# Editing a nanobody against the molybdopterin synthase sulfur carrier subunit

Target, the molybdopterin synthase sulfur carrier subunit: MNVRYFAAARAAAGVDEERFELPAGSTVESLLAAVLDVERPGPPAGTPPLDRILARSSFLLNEVAVRDRTTVLAAGDVVDVLPPFAGG

Starting nanobody, numbered sequentially along the chain: QVQLQESGGGLVQPGGSLRLSCAASGFTFSKYFMSWVRQAPGEGREWVSSIVRDGSGSYYADSVKGRFTIARDNVKNTLYLLMDSLKSDDTAVYYCARIDPGPDPAKSWGQGTQVTVSS

All structures and binding changes here are computed predictions, not measurements.

## Trial 1

The binder's F33, in CDR1, rests on target helix residues A33, A34 and D37. In CDR2, V52 touches target D37, while R53 forms hydrogen bonds and a salt bridge with it. What do F33L, V52Y and R53K do together?

Result: The modelled interface deteriorates sharply, and the starting design remains the baseline. No reliable binding pose emerges. Contacts around target D37 are probably disturbed, but no single edit can be blamed.

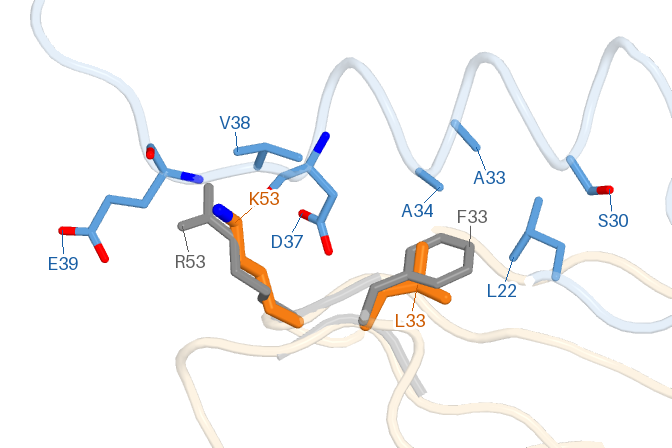
F33L and R53K overlaid on the earlier pose, with old side chains gray, new ones orange, and target residues, including A33, A34 and D37, blue. The close-ups each come from a single predicted structure, whose polar contacts are dashed; the text counts only contacts that most of the models share.

## Trial 2

The binder's Y59, in CDR2, lies against target helix residues E29, S30 and A33. What happens when Y59R exchanges its aromatic ring for a flexible, positive side chain?

Result: The edit is dropped, as the modelled interface deteriorates greatly. The binder cannot be placed with confidence, which suggests that any attraction to target E29 fails to replace the ring's packing.

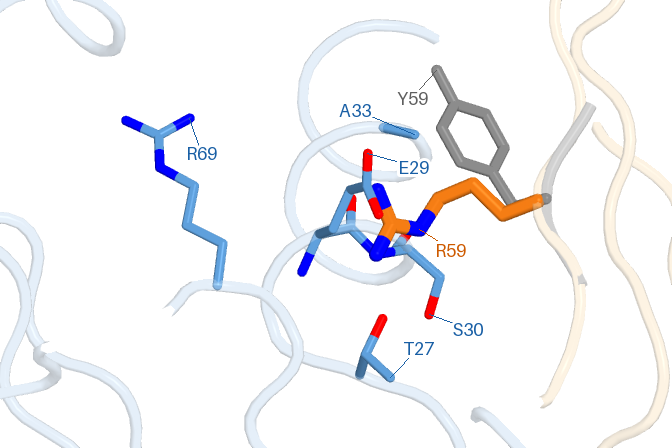
Y59R overlaid on the earlier pose, near target E29, S30 and A33.

## Trial 3

The binder's V52 touches only target D37. How does the design respond when V52A trims this side chain to a methyl group?

Result: The modelled interface deteriorates severely, so V52 stays. There is no dependable pose to inspect, but alanine may be too short to reach the helix or support CDR2.

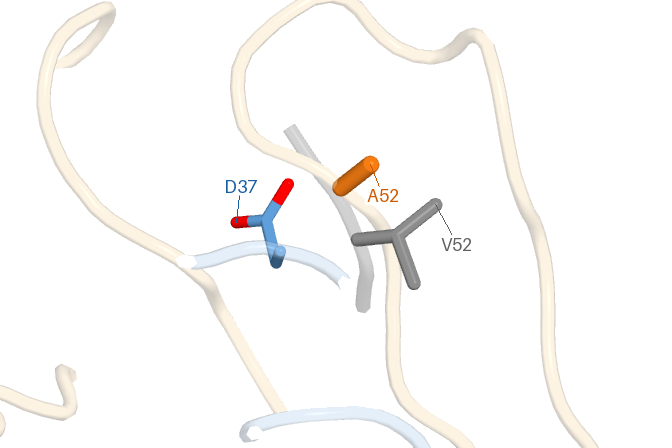
V52A beside target D37.

## Trial 4

In CDR3, the binder's D100 only grazes target R19. What follows when D100A removes its carboxylate?

Result: The modelled interface improves, and D100A joins the baseline. A100 is just as marginal a neighbour of target R19, while elsewhere the binder's K31 gains a salt bridge with target E39. The local contacts do not explain the gain, which may come from a shift in how the loops settle.

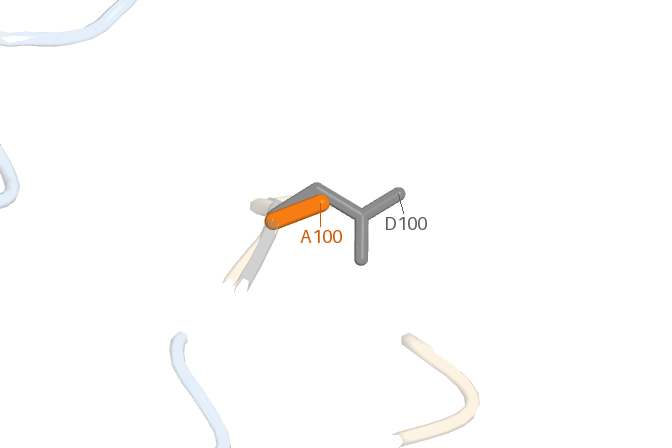
D100A, with no target residue close enough to draw.

## Trial 5

The binder's F33 covers target A33, A34 and D37. What does the larger ring system of F33W do here?

Result: A large deterioration of the modelled interface leaves F33 in place. The prediction finds no convincing pose. Small alanines let a ring sit close to a helix backbone, and tryptophan may be too bulky for that fit.

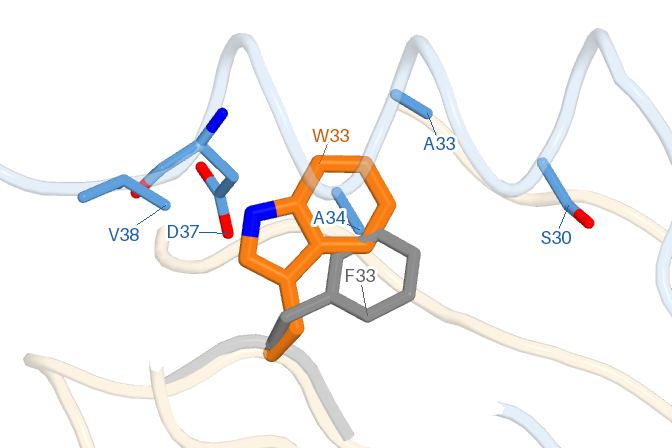
F33W overlaid on the earlier pose, facing target A33, A34 and D37.

## Trial 6

The binder's P101, in CDR3, sits against target strand residues E18 and F20 and loop residue V38. How does P101R, trading a rigid ring for a long, charged chain, fare?

Result: The modelled interface deteriorates, and the baseline keeps proline. R101 still touches target F20 and V38 and forms a salt bridge with E18. The binder's R53 also pairs with target E39, and its A100 gains packing and a backbone hydrogen bond with target E21. These additions do not explain the setback; proline's restraint on the loop may be worth more than they are.

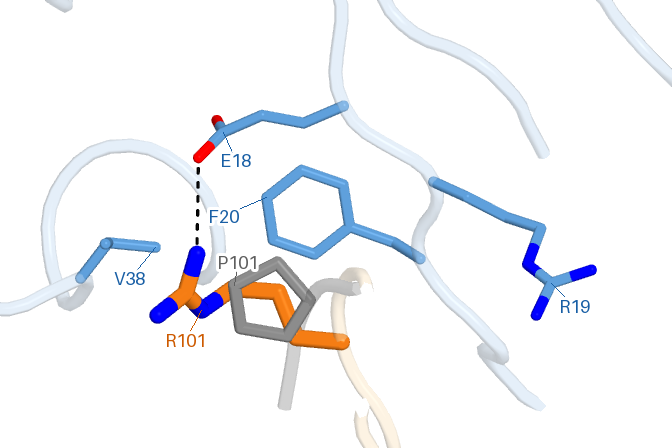
P101R among target E18, F20 and V38.

## Trial 7

The binder's V52 offers a short hydrocarbon side chain to the acidic target D37. What comes of making it longer and positive with V52R?

Result: The modelled interface improves greatly, and V52R is carried forward alongside D100A. R52 keeps the contact with target D37, adds a salt bridge to it and reaches target A33. The binder's Y59 also gains contact with target S30. Arginine probably suits this spot because its long stem lies along the helix while its tip complements the acid.

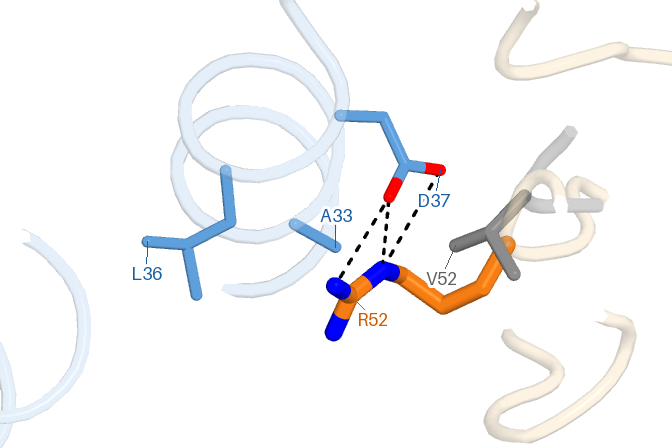
V52R beside target A33, L36 and D37.

## Trial 8

The binder's K31, in CDR1, touches target E39 and pairs with its charge. Its R52 engages target A33 and D37, while its D104, in CDR3, has no lasting target contact. What is the combined effect of K31R, R52V and D104Y?

Result: The modelled interface deteriorates sharply, and none of the edits is kept. R31 retains the salt bridge to target E39 but not the packing, which the binder's R53 picks up. Y104 makes no stable contact, and V52 loses both target A33 and the salt bridge to D37. Given trial 7, R52V is the likeliest cause, though the others may contribute.

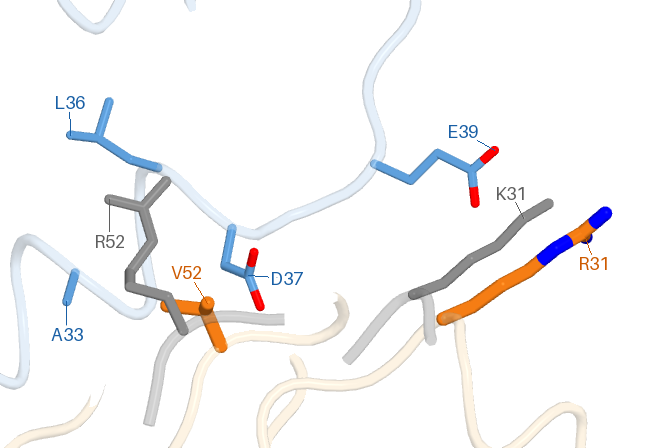
R52V and K31R with target A33, L36, D37 and E39.

## Trial 9

The binder's Y59 spans target E29, S30 and A33. What changes with Y59L, which is hydrophobic but not aromatic?

Result: Tyrosine stays, because the modelled interface deteriorates greatly. L59 touches the same residues, while the binder's R52 loses target A33 and its R53 gains target E39. A broad, flat ring may cover this helix better than a branched chain, even with identical neighbours.

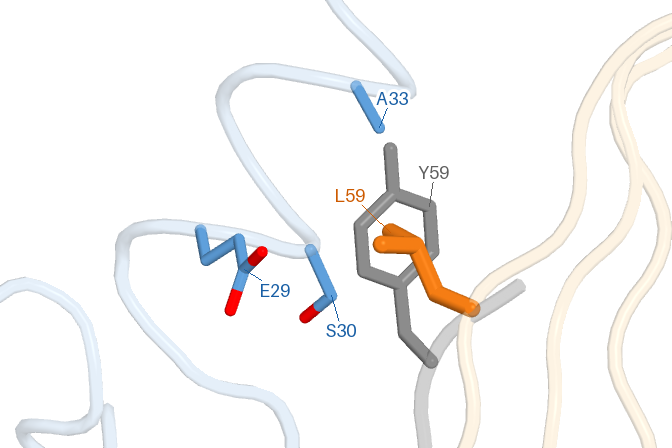
Y59L against target E29, S30 and A33.

## Trial 10

The binder's A100 lightly brushes target R19 and F20. Does it matter if A100E puts a negative charge back?

Result: The modelled interface is essentially unchanged, and A100 remains in the baseline. E100 only skims target F20. Since glutamate is tolerated, the gain from D100A probably reflects something specific to aspartate, such as its shorter reach, more than charge alone.

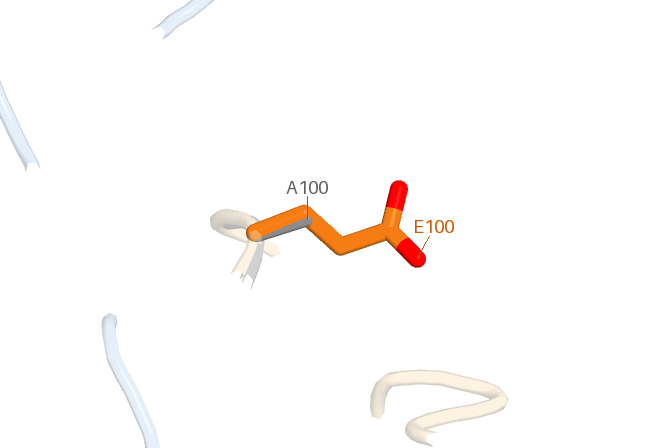
A100E, with no target residue near enough to show.

## Trial 11

The binder's F33 still lies on target A33, A34 and D37. What does adding a hydroxyl through F33Y do?

Result: The modelled interface holds about level, so the baseline keeps F33. Y33 preserves the packing and adds a hydrogen bond to the backbone of target S30. That bond may merely repay the cost of taking the hydroxyl out of water.

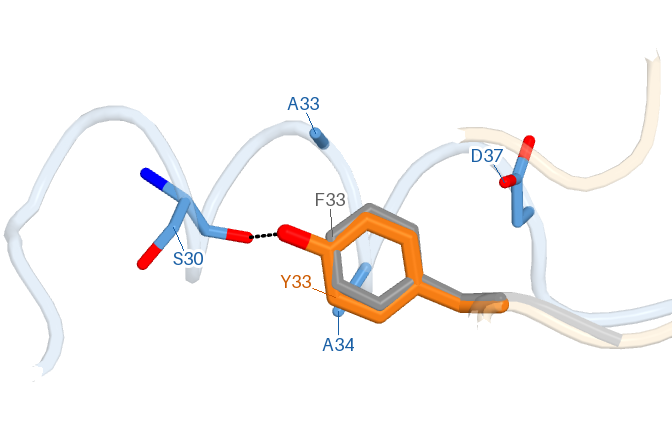
F33Y with target S30, A33, A34 and D37.

## Trial 12

The binder's F33 meets the target helix, its A100 grazes target R19 and F20, and its P101 contacts target E18, F20 and V38. How do F33H, A100Y and P101N fare together?

Result: The modelled interface deteriorates severely, and all are discarded. No trustworthy pose is found. Making two packing residues more polar could be responsible, but that cannot be separated from the added bulk at binder position 100.

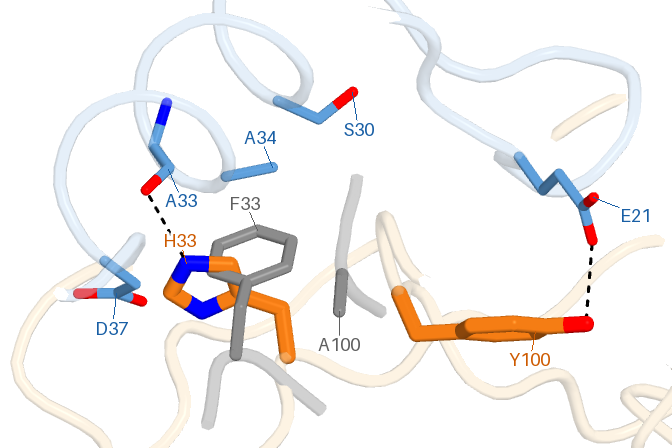
F33H and A100Y with target E21, A33, A34 and D37.

## Trial 13

The binder's Y32, in CDR1, has no persistent target contact. Its R53 touches and hydrogen-bonds to target D37, and its G102, in CDR3, bonds backbone to backbone with target R19. What do Y32S, R53K and G102V bring?

Result: The modelled interface improves, and all three enter the baseline. S32 makes no stable contact either. K53 keeps the packing and its own backbone's bond to target D37, but loses the bond to that residue's backbone. V102 preserves its hydrogen bond and adds packing against target R19 and E21. Elsewhere, the binder's Y59 loses target S30 and its I99 loses target L22. Valine's added surface and liking for extended backbones could explain the gain, but its effect is not isolated.

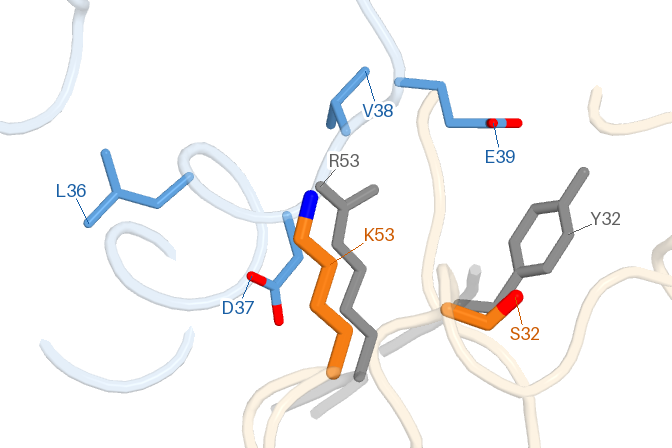
R53K and Y32S with target L36, D37, V38 and E39.

## Trial 14

The binder's Y59 now touches target E29 and A33. What happens when Y59P introduces a compact ring tied into the backbone?

Result: The modelled interface deteriorates, leaving the baseline as it is. P59 contacts target E29 and S30 but no longer A33. Losing the aromatic face is again a plausible cause, and proline may also strain the local backbone.

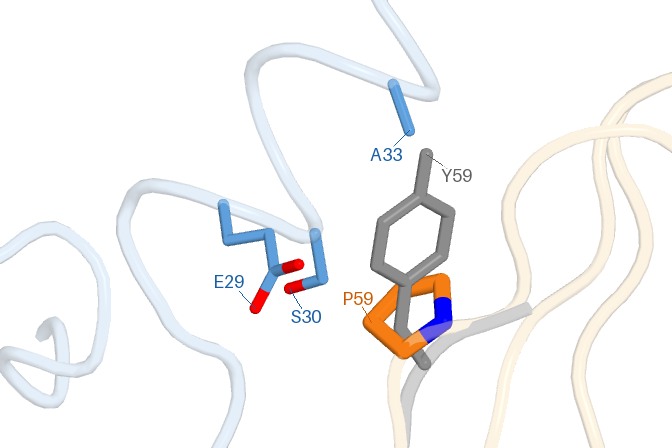
Y59P near target E29, S30 and A33.

## Trial 15

The binder's K53 leans on target D37 and hydrogen-bonds to it through its own backbone. What does the reversal K53R do by itself?

Result: There is no appreciable change in the modelled interface, and K53 stays. R53 regains a salt bridge with target D37 and a bond to its backbone, perhaps redundant now that the binder's R52 pairs with that acid. This points to G102V, Y32S or both as the source of the gain in trial 13.

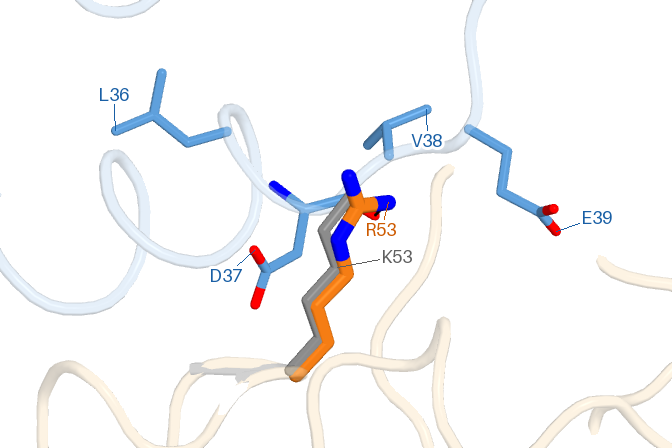
K53R beside target L36, D37, V38 and E39.

## Trial 16

The binder's P101 nestles against target E18, F20 and V38. How does P101V, similar in size and also nonpolar, compare?

Result: With valine the modelled interface deteriorates, so proline is retained. V101 touches the same residues. The salt bridge to target E39 passes from the binder's K31 to its K53, and its I99 regains target L22. As with P101R, the neighbours survive the edit, suggesting that proline matters for the shape it gives CDR3.

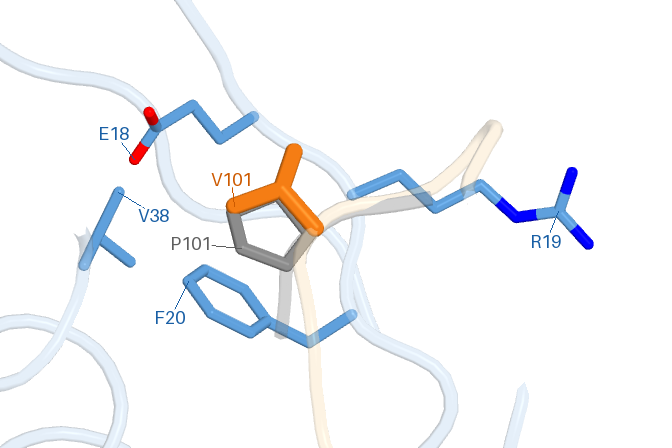
P101V among target E18, F20 and V38.

## What this target wants from a binder

The best design is the baseline from trial 13, carrying Y32S, V52R, R53K, D100A and G102V. Its modelled interface is greatly improved over the start and is predicted with confidence.

Final sequence: QVQLQESGGGLVQPGGSLRLSCAASGFTFSKSFMSWVRQAPGEGREWVSSIRKDGSGSYYADSVKGRFTIARDNVKNTLYLLMDSLKSDDTAVYYCARIAPVPDPAKSWGQGTQVTVSS

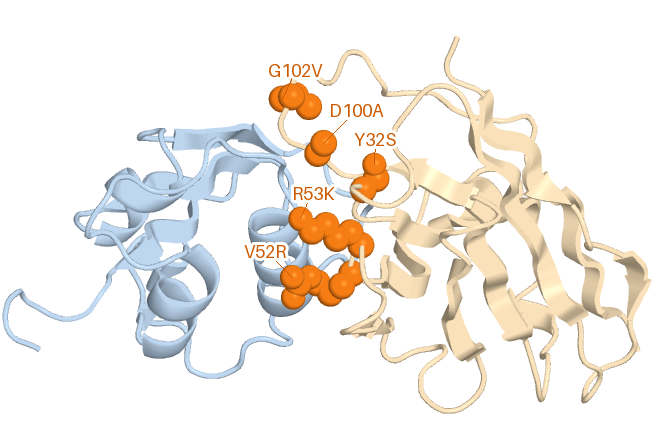
The whole final complex, with the target pale blue, the binder pale orange and side chains that differ from the start as orange spheres.

Along the target helix, the predictions favor aromatic packing beside positive charge: phenylalanine or tyrosine at binder position 33, tyrosine at 59, and arginine at 52 to pair with target D37. Lysine and arginine serve about equally at binder position 53. The binder's K31 pairs with target E39. Its framework residues V37 and W47, with I99 in CDR3, meet the target loop around P23, though these positions go untested.

Along the target strand, the predictions favor proline at binder position 101 and a design whose V102 combines packing with a backbone bond to target R19. At binder position 100, alanine is preferred to aspartate, and glutamate does about as well as alanine.

The binder edits they argue against are tryptophan at 33, alanine at 52, arginine, leucine or proline at 59, and arginine or valine at 101. An extra hydrogen bond or salt bridge does not guarantee better predicted binding, especially when it costs a well-fitting ring.